A tryptophan on a target helix marks this binding site, near a stretch rich in phenylalanines and edged with charged side chains. The target is a cyclic nucleotide-binding domain-containing protein from Bacteroidota, possibly just one domain of it. All structures and binding outcomes here are computed, with no experiment behind them.

Target sequence: MYIHSMYDGIKNSLVKFGALSETQAAEITNRLGHLRFARGQFLIREGQVCQHFYFINSGSFRQHTITDSGDEITLNLWAENEWMFEHKSFISQQASISNIEACSDSEVFSLSVWDFHELVKASDLFFRLGKIFEQAIQPNEYQQNRLSPEEKYELLLRNKPRIIQLFPLKHIASYLGMTPETLSRVRKKIIS

Starting minibinder, 64 residues: MSRRRERKRRIQKELEKLKKEIEEFIEENKDSEDDEIKDKVEIAEFMLRFIDSFLRFLAEELER

Predicted structure:
Amino acid sequence: MYIHSMYDGIKNSLVKFGALSETQAAEITNRLGHLRFARGQFLIREGQVCQHFYFINSGSFRQHTITDSGDEITLNLWAENEWMFEHKSFISQQASISNIEACSDSEVFSLSVWDFHELVKASDLFFRLGKIFEQAIQPNEYQQNRLSPEEKYELLLRNKPRIIQLFPLKHIASYLGMTPETLSRVRKKIIS
Amino acid sequence: MSRRRERKRRIQKELEKLKKEIEEFIEENKDSEDDEIKDKVEIAEFMLRFIDSFLRFLAEELER
């Protein structure tokens, strides 16, 4: 019997780390909150504590901070089927130093920090949730000084092509640590 | 005692027990040459730091 579920996306993400029994899936899905965000709505603001680990069922989000001069710096970009959070705040339960904002109408599942810790007690879930958590704390591989703008763009295109499709040039350029003009030139060169 | 405070204390005790189990796992497996076990040790070390951070938070919460 084939049955579609609102949890198909999150379950597909979970099975990447091993087979998932119906009991294990229910233990996780029974704890999930379900939230919708309009484009431009903040999931978390600087100064708030990040109390949840999120899975993007649909939509897109940007993590950013605003400098003293008023400039926005993009720290991360997330698309559907990714896990996201403000990890420093989630781990420490101290105030967030950055913002997470919906860049399109979005739908997420949320797992509280309390439920996360209750779930990791199970040995079968410990390593799975640990690996997901570790991967959600993304290294800043695109900010490497040794990569050319072309190499950065090609790496992003290879690893996360949905980001290129979903975000405006300005945000992608900020994420890659280059100007929008440089990115525009690089995109034209590689795509053509 | 509130139900929320009771939950926090239960989680604290369970995480202290889990922490000891993780430490034993790491010690027993830290010199393994098996790639799968090495990956699990790395995940365990990462999760131990996260659990330690949350235990510090819990201690402060329960003192209030």
């Amino acid at each position: 019997m084939y049955i579609h579920s609102m949890y198909d996306g999150i379950k597909n993400s979970l099975v990447k780390f091993g087979a998932l029994s119906e009991t294990q899936a229910a233990e996780i899905t029974n704890r999930l909150g379900h939230l919708r965000f309009a484009r431009g709505q903040f999931l978390i603001r600087e100064g708030q504590v990040c109390q949840h680990f999120y899975f993007i069922n649909s939509g897109s989000f940007r993590q950013h901070t605003i400098t003293d001069s008023g400039d926005e710096i993009t720290l991360n970009l997330w698309a559907e089927n990714e896990w996201m959070f403000e990890h420093k705040s989630f781990i420490s339960q101290q105030a967030s130093i950055s913002n997470i904002e919906a860049c399109s109408d979005s739908e997420v599942f949320s797992l509280s920090v309390w439920d996360f810790h209750e779930l990791v007690k199970a040995s079968d879930l410990f390593f799975r949730l640990g690996k997901i958590f570790e991967q959600a704390i993304q290294p800043n591989e695109y900010q490497q000084n040794r990569l050319s703008p072309e190499e950065k763009y090609e790496l992003l295109l290879r690893n996360k092509p949905r980001i290129i499709q979903l975000f405006p040039l300005k945000h992608i350029a900020s994420y890659l640590g280059m100007t929008p003009e440089t990115l525009s030139r690089v995109r034209k060169k590689i795509i053509s | 005692m509130s139900r929320r405070r009771e939950r926090k204390r239960r989680i604290q005790k369970e995480l202290e027990k889990l922490k000891k189990e993780i430490e034993e796992f790491i010690e027993e497996n830290k010199d393994s040459e098996d790639d799968e076990i090495k990956d699990k040790v790395e995940i365990a070390e990462f999760m131990l730091r996260f659990i330690d951070s949350f235990l510090r938070f819990l201690a402060e919460e329960l003192e209030r």

The binder lays two helices against the site, and both touch that tryptophan, W114. Residues numbered 90 and above belong to the target, and lower numbers to the binder. Each step makes substitutions in the template, the best design so far.

Step 1 changes L to H at position 18 and F to W at position 57. L18, on the first helix, rests against target V120 and F126, while F57, on the second, meets Q93 and W114. The pair renders the binder much less sticky in the prediction. H18 keeps only F126, and W57 keeps the same partners. The binder shifts, losing R7's salt bridges and I11's contact with E118. Either substitution, or the combination, could be responsible.

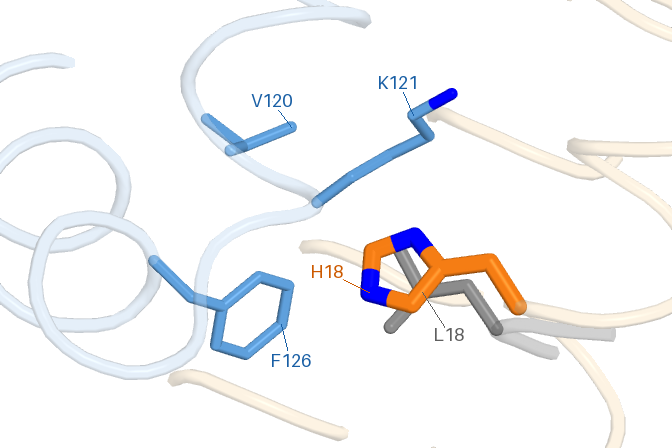
L to H at position 18 beside V120, K121 and F126, with the old side chain gray, the new one orange and target residues blue. Each close-up shows one of several predicted models, with close polar atoms joined by dashes; only those that persist from model to model count as bonds in the text.

Step 2 changes I to L at position 37 and F to T at position 46, both on the second helix. I37 has no stable contact with the target, whereas F46 covers F133, E134 and I137. Our computational screen predicts far weaker binding. The variant finds no reliable placement. Lost aromatic surface may matter, but the effect of position 37 cannot be separated from it.

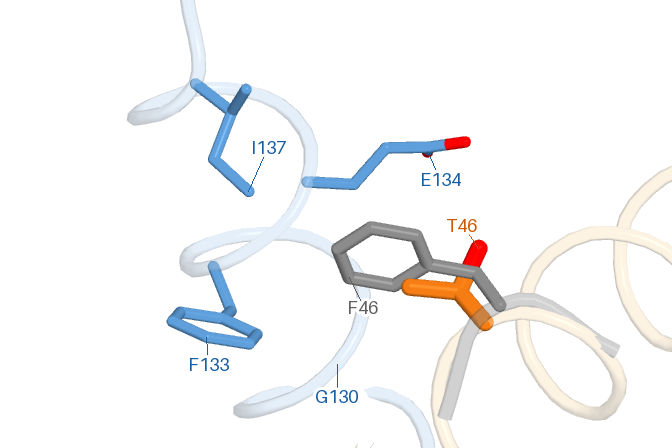
F to T at position 46, overlaid on the template's pose near target G130, F133, E134 and I137.

Step 3 changes R to M at position 7 and F to R at position 50. R7 forms salt bridges with target D115 and E118, and F50 sits among F90, I91, F116, H117 and F133. Following these substitutions, the binder is expected to hold much less tightly. Its position on the target becomes uncertain. Burying a charged arginine in that largely hydrophobic pocket is a plausible cause, though R7's salt bridges are given up too.

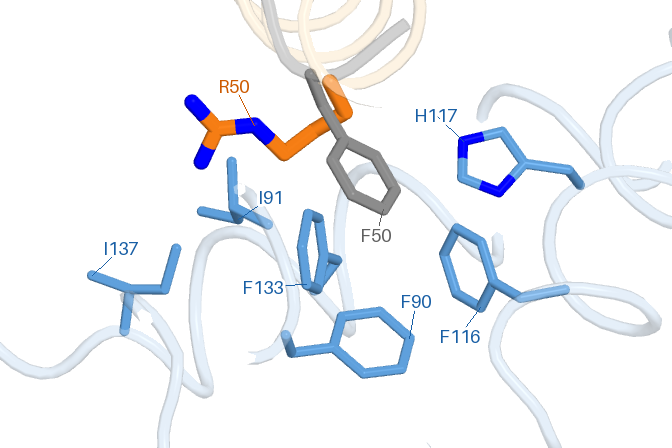
F to R at position 50, overlaid on the template's pose among target F90, I91, F116, H117 and F133.

Step 4 changes R to K at position 7 and L to H at position 18, where the template pairs with D115 and E118 and touches V120 and F126, respectively. The modelled binder comes out far less sticky. K7 makes no lasting contact, and H18 hydrogen-bonds to the V120 backbone and leans on K121. Binder K8, R10 and I11 lose contacts with W114 or E118, suggesting that the first helix loosens despite keeping its positive charge.

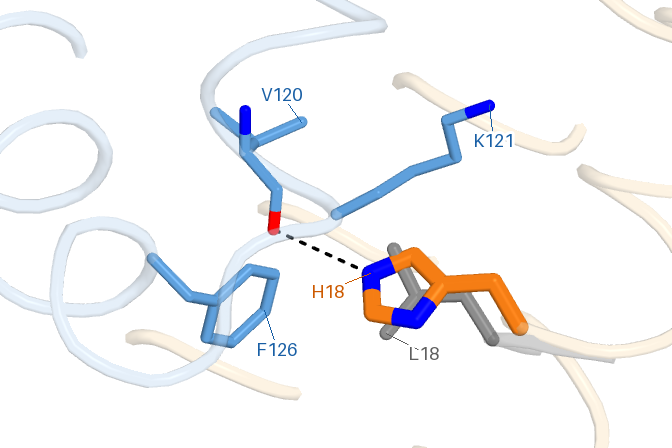
L to H at position 18, with target V120, K121 and F126.

Step 5 changes L to V at position 15 and F to L at position 50. L15 touches target H117, which also borders the pocket around F50. The screen predicts weaker binding. V15 falls short of the target, L50 retains only I91 and F133, and F54 loses Q93. Both replacements are hydrophobic but smaller, so they probably leave the space around H117 underfilled.

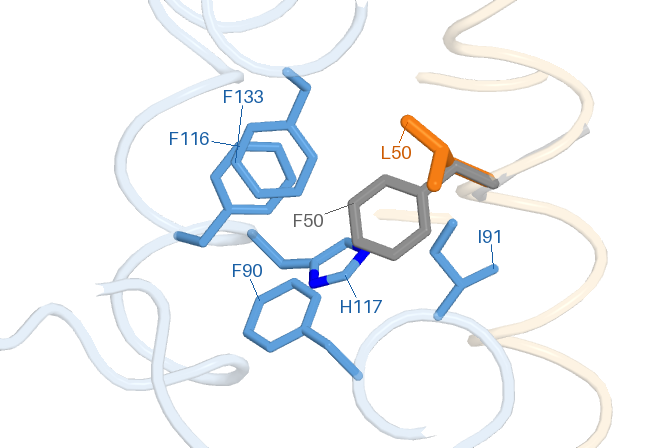
F to L at position 50, with target F90, I91, F116, H117 and F133.

Step 6 changes R to F at position 7 and E to R at position 42. R7 pairs with D115 and E118, while E42, on the second helix, has no persistent partner. With these substitutions, the binder is expected to grip more tightly. F7 lies against W114, and R42 forms a salt bridge with E134. Binder D39 also pairs with K131, while L18 trades F126 for K121. Aromatic packing and better charge matching could each contribute. This variant becomes the template.

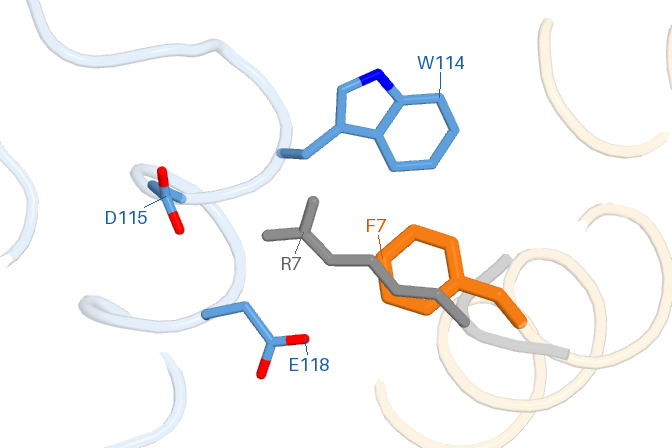
R to F at position 7, with target W114, D115 and E118.

Step 7 changes E to D at position 14 and M to S at position 47. E14, on the first helix, forms a salt bridge with target K121 but lies near the like-charged E118. M47, on the second, nestles against F116, V120, F126 and G130. The pair makes the binder far less sticky in the model. No dependable binding arrangement emerges. The aspartate preserves the charge, so the likelier cause is a small polar serine leaving a hydrophobic hollow empty.

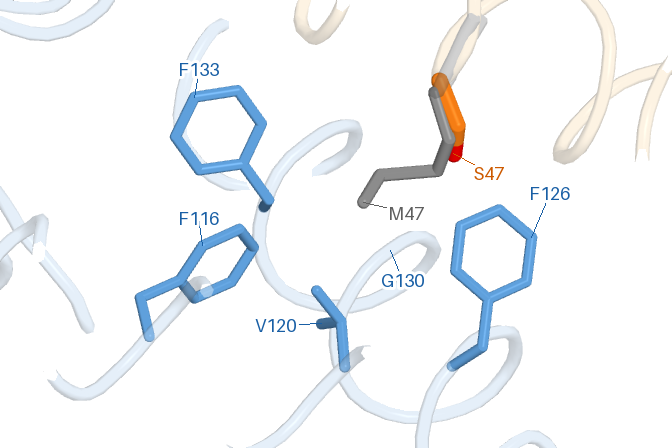
M to S at position 47, with target F116, V120, F126, G130 and F133.

Step 8 changes E to K at position 14 and F to S at position 54. E14 pairs with K121, and F54, on the second helix, contacts Q93, V113, W114 and H117. Our screen predicts a large loss of binding. K14 gains a salt bridge with E118 but faces the like charge of K121. S54 touches only H117, adding a hydrogen bond, and K8 leaves W114. The new polar contacts probably cannot make up for the missing ring, although the charge reversal may also cost something.

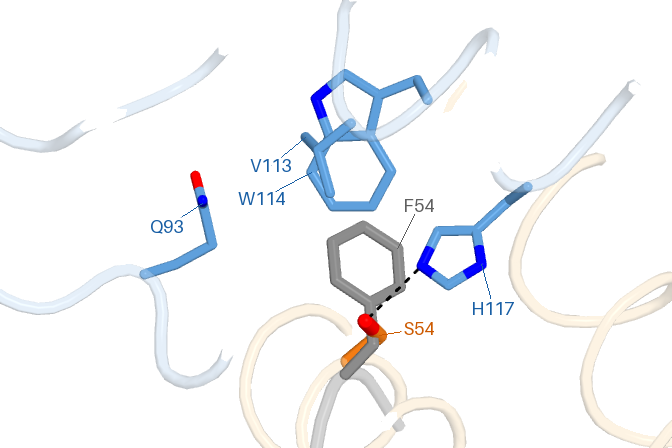
F to S at position 54, with target Q93, V113, W114 and H117.

Step 9 changes F to M at position 46 and M to A at position 47. These neighbours together cover the target from F116 and V120 across to F133 and I137. Following the substitutions, predicted binding is much looser. The model cannot place the variant with confidence. Position 47 has again been shortened, which fits a need for bulk there, but again it has not changed alone.

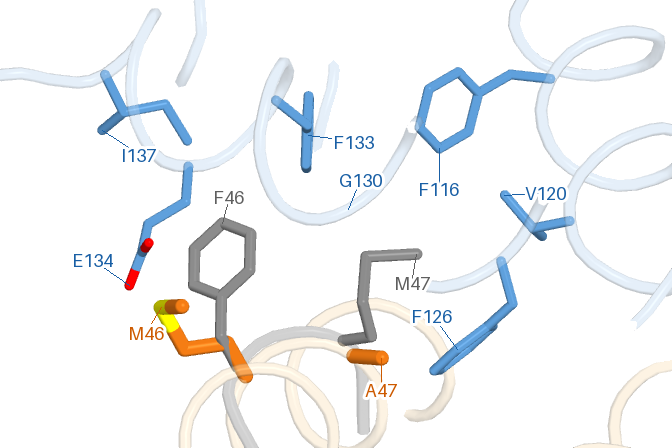
F to M at position 46 and M to A at position 47, overlaid on the template's pose near target F116, V120, F126, F133 and I137.

Step 10 changes I to M at position 11 and F to T at position 46. I11, on the first helix, touches W114 and E118, and F46 lies over F133, E134 and I137. The pair renders the modelled binder stickier. The flexible M11 keeps both partners and also reaches H117. T46 retains only F133, but M47 now touches F133 too and R42 settles against E134, while the D39 salt bridge disappears. These neighbours may compensate for the smaller side chain, so step 2 does not mean that F46 is indispensable. Both substitutions enter the template.

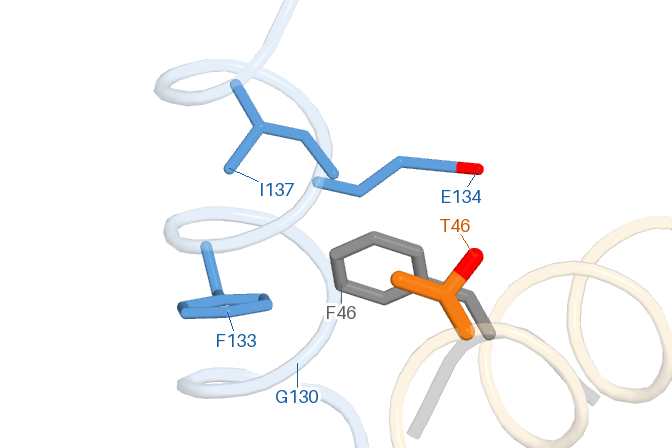
F to T at position 46, with target G130, F133, E134 and I137.

Step 11 changes F to Y at position 25 and R to L at position 42. F25, on the first helix, meets target F127, and R42 lies along E134 in a salt bridge. The screen predicts far weaker binding. No convincing placement is found. Leucine cannot pair with E134, and tyrosine brings a hydroxyl to a hydrophobic contact, so either could be at fault.

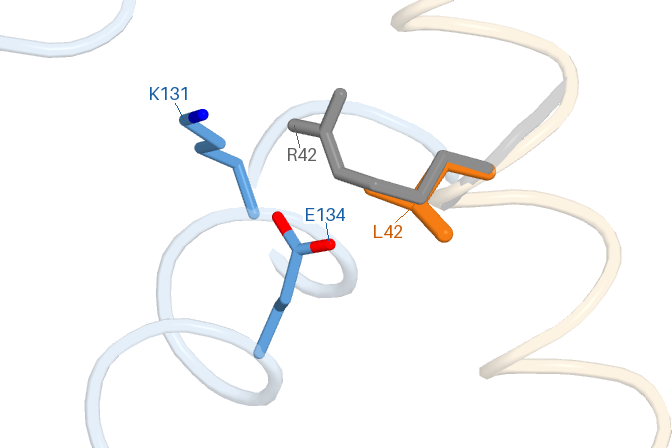
R to L at position 42, overlaid on the template's pose near target K131 and E134.

Step 12 changes L to H at position 18 and E to D at position 36. L18 now rests on V120 and K121, while E36, on the second helix, has no regular target contact. The binder is expected to hold about as tightly as the template. H18 moves to F126, D36 stays unengaged, and E14 stops packing against K121. Histidine appears tolerable here, and the contacts do not fully explain the contrast with steps 1 and 4. The template is kept.

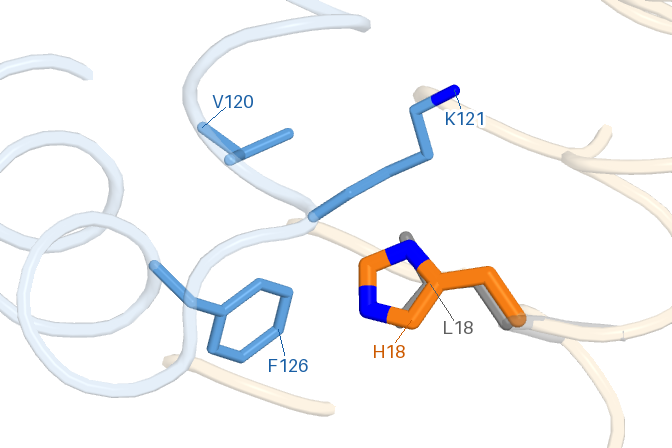
L to H at position 18, with target V120, K121 and F126.

Step 13 changes S to E at position 53 and F to W at position 57. S53, on the second helix, touches target I91 and hydrogen-bonds to its backbone, and F57 meets Q93 and W114. The pair leaves predicted stickiness about where it was. E53 still touches I91 without the hydrogen bond, and W57 keeps both partners. This edge of the interface seems to have room for larger side chains, but the template stays as it is.

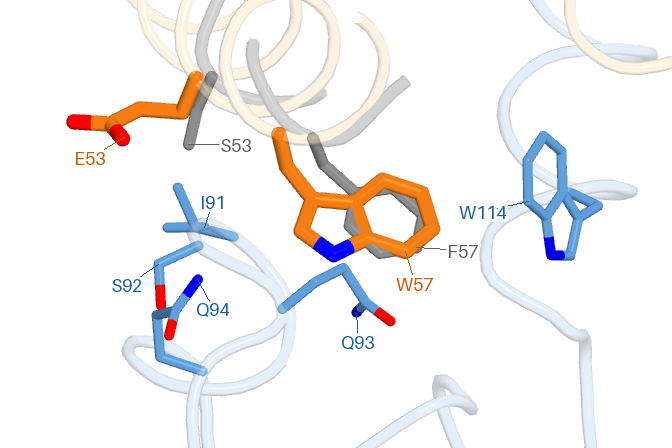
S to E at position 53 and F to W at position 57, with target I91, S92, Q93, Q94 and W114.

Step 14 combines L to H at position 18 with S to E at position 53, replacing the residues that touch V120 and K121 and hydrogen-bond to I91. Our screen predicts essentially unchanged binding. H18 lies against K121 and F126, E53 touches I91, and binder A44 gains F126 as E14 loses its packing on K121. The backbone hydrogen bond again looks dispensable. Neither substitution is carried forward.

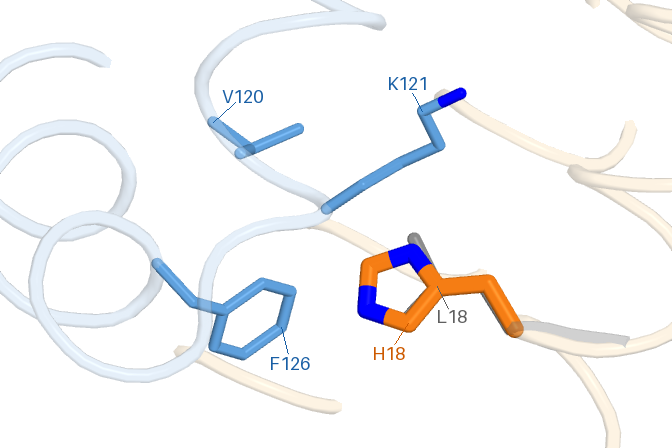
L to H at position 18, with target V120, K121 and F126.

Step 15 changes E to D at position 14 and L to H at position 18. Both old residues touch K121, with E14 also near E118 and L18 against V120. Following these substitutions, expected binding roughly matches the template, which is retained. D14 keeps the K121 salt bridge and no longer crowds E118, H18 touches V120 and F126, and A44 reaches F126. That aspartate is tolerated here strengthens the suspicion that position 47 drives the loss in step 7.

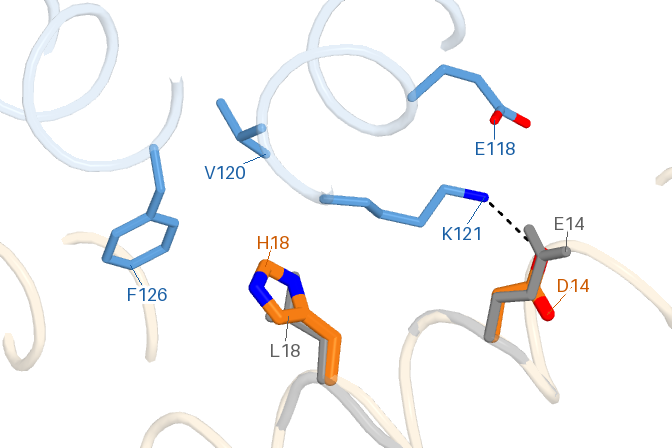
E to D at position 14 and L to H at position 18, with target E118, V120, K121 and F126.

The best design is the one from step 10, carrying F7, M11, R42 and T46. Its interface is modelled with confidence, and it is predicted to bind far better than the starting design.

Final sequence: MSRRREFKRRMQKELEKLKKEIEEFIEENKDSEDDEIKDKVRIAETMLRFIDSFLRFLAEELER

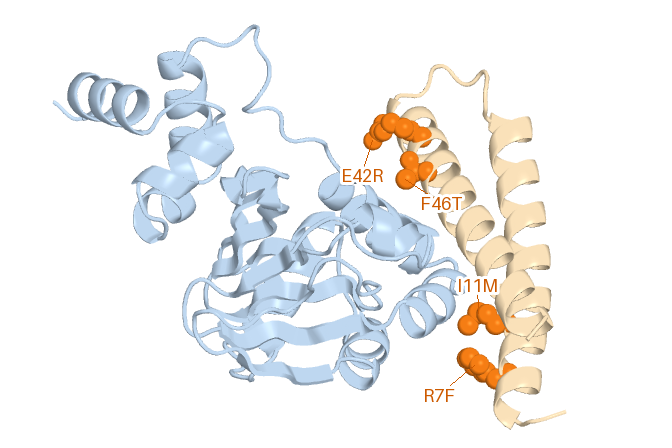
The final complex, with the target pale blue, the binder pale orange and the side chains that differ from the start as orange spheres.

For this target, the predictions favor a well-filled hydrophobic centre on the binder's second helix: F50 in the pocket by F90, I91 and F133, a long nonpolar M47 against V120 and F126, and aromatic F54 beside W114 and H117. On the first helix, they favor F7 and M11 against W114, with L15 reaching H117 and F25 left against F127. At the rim, they favor complementary charges, with arginine at position 42 facing E134 and an acidic residue at position 14 facing K121.

Positions 18, 53 and 57 accept some variation in the later template, and position 46 can be small when its neighbours cover F133 and E134. The changes to avoid are smaller, polar or charged side chains at positions 47, 50 and 54, and probably removal of the charge at position 42. Because substitutions always come in pairs, each of these preferences remains an inference.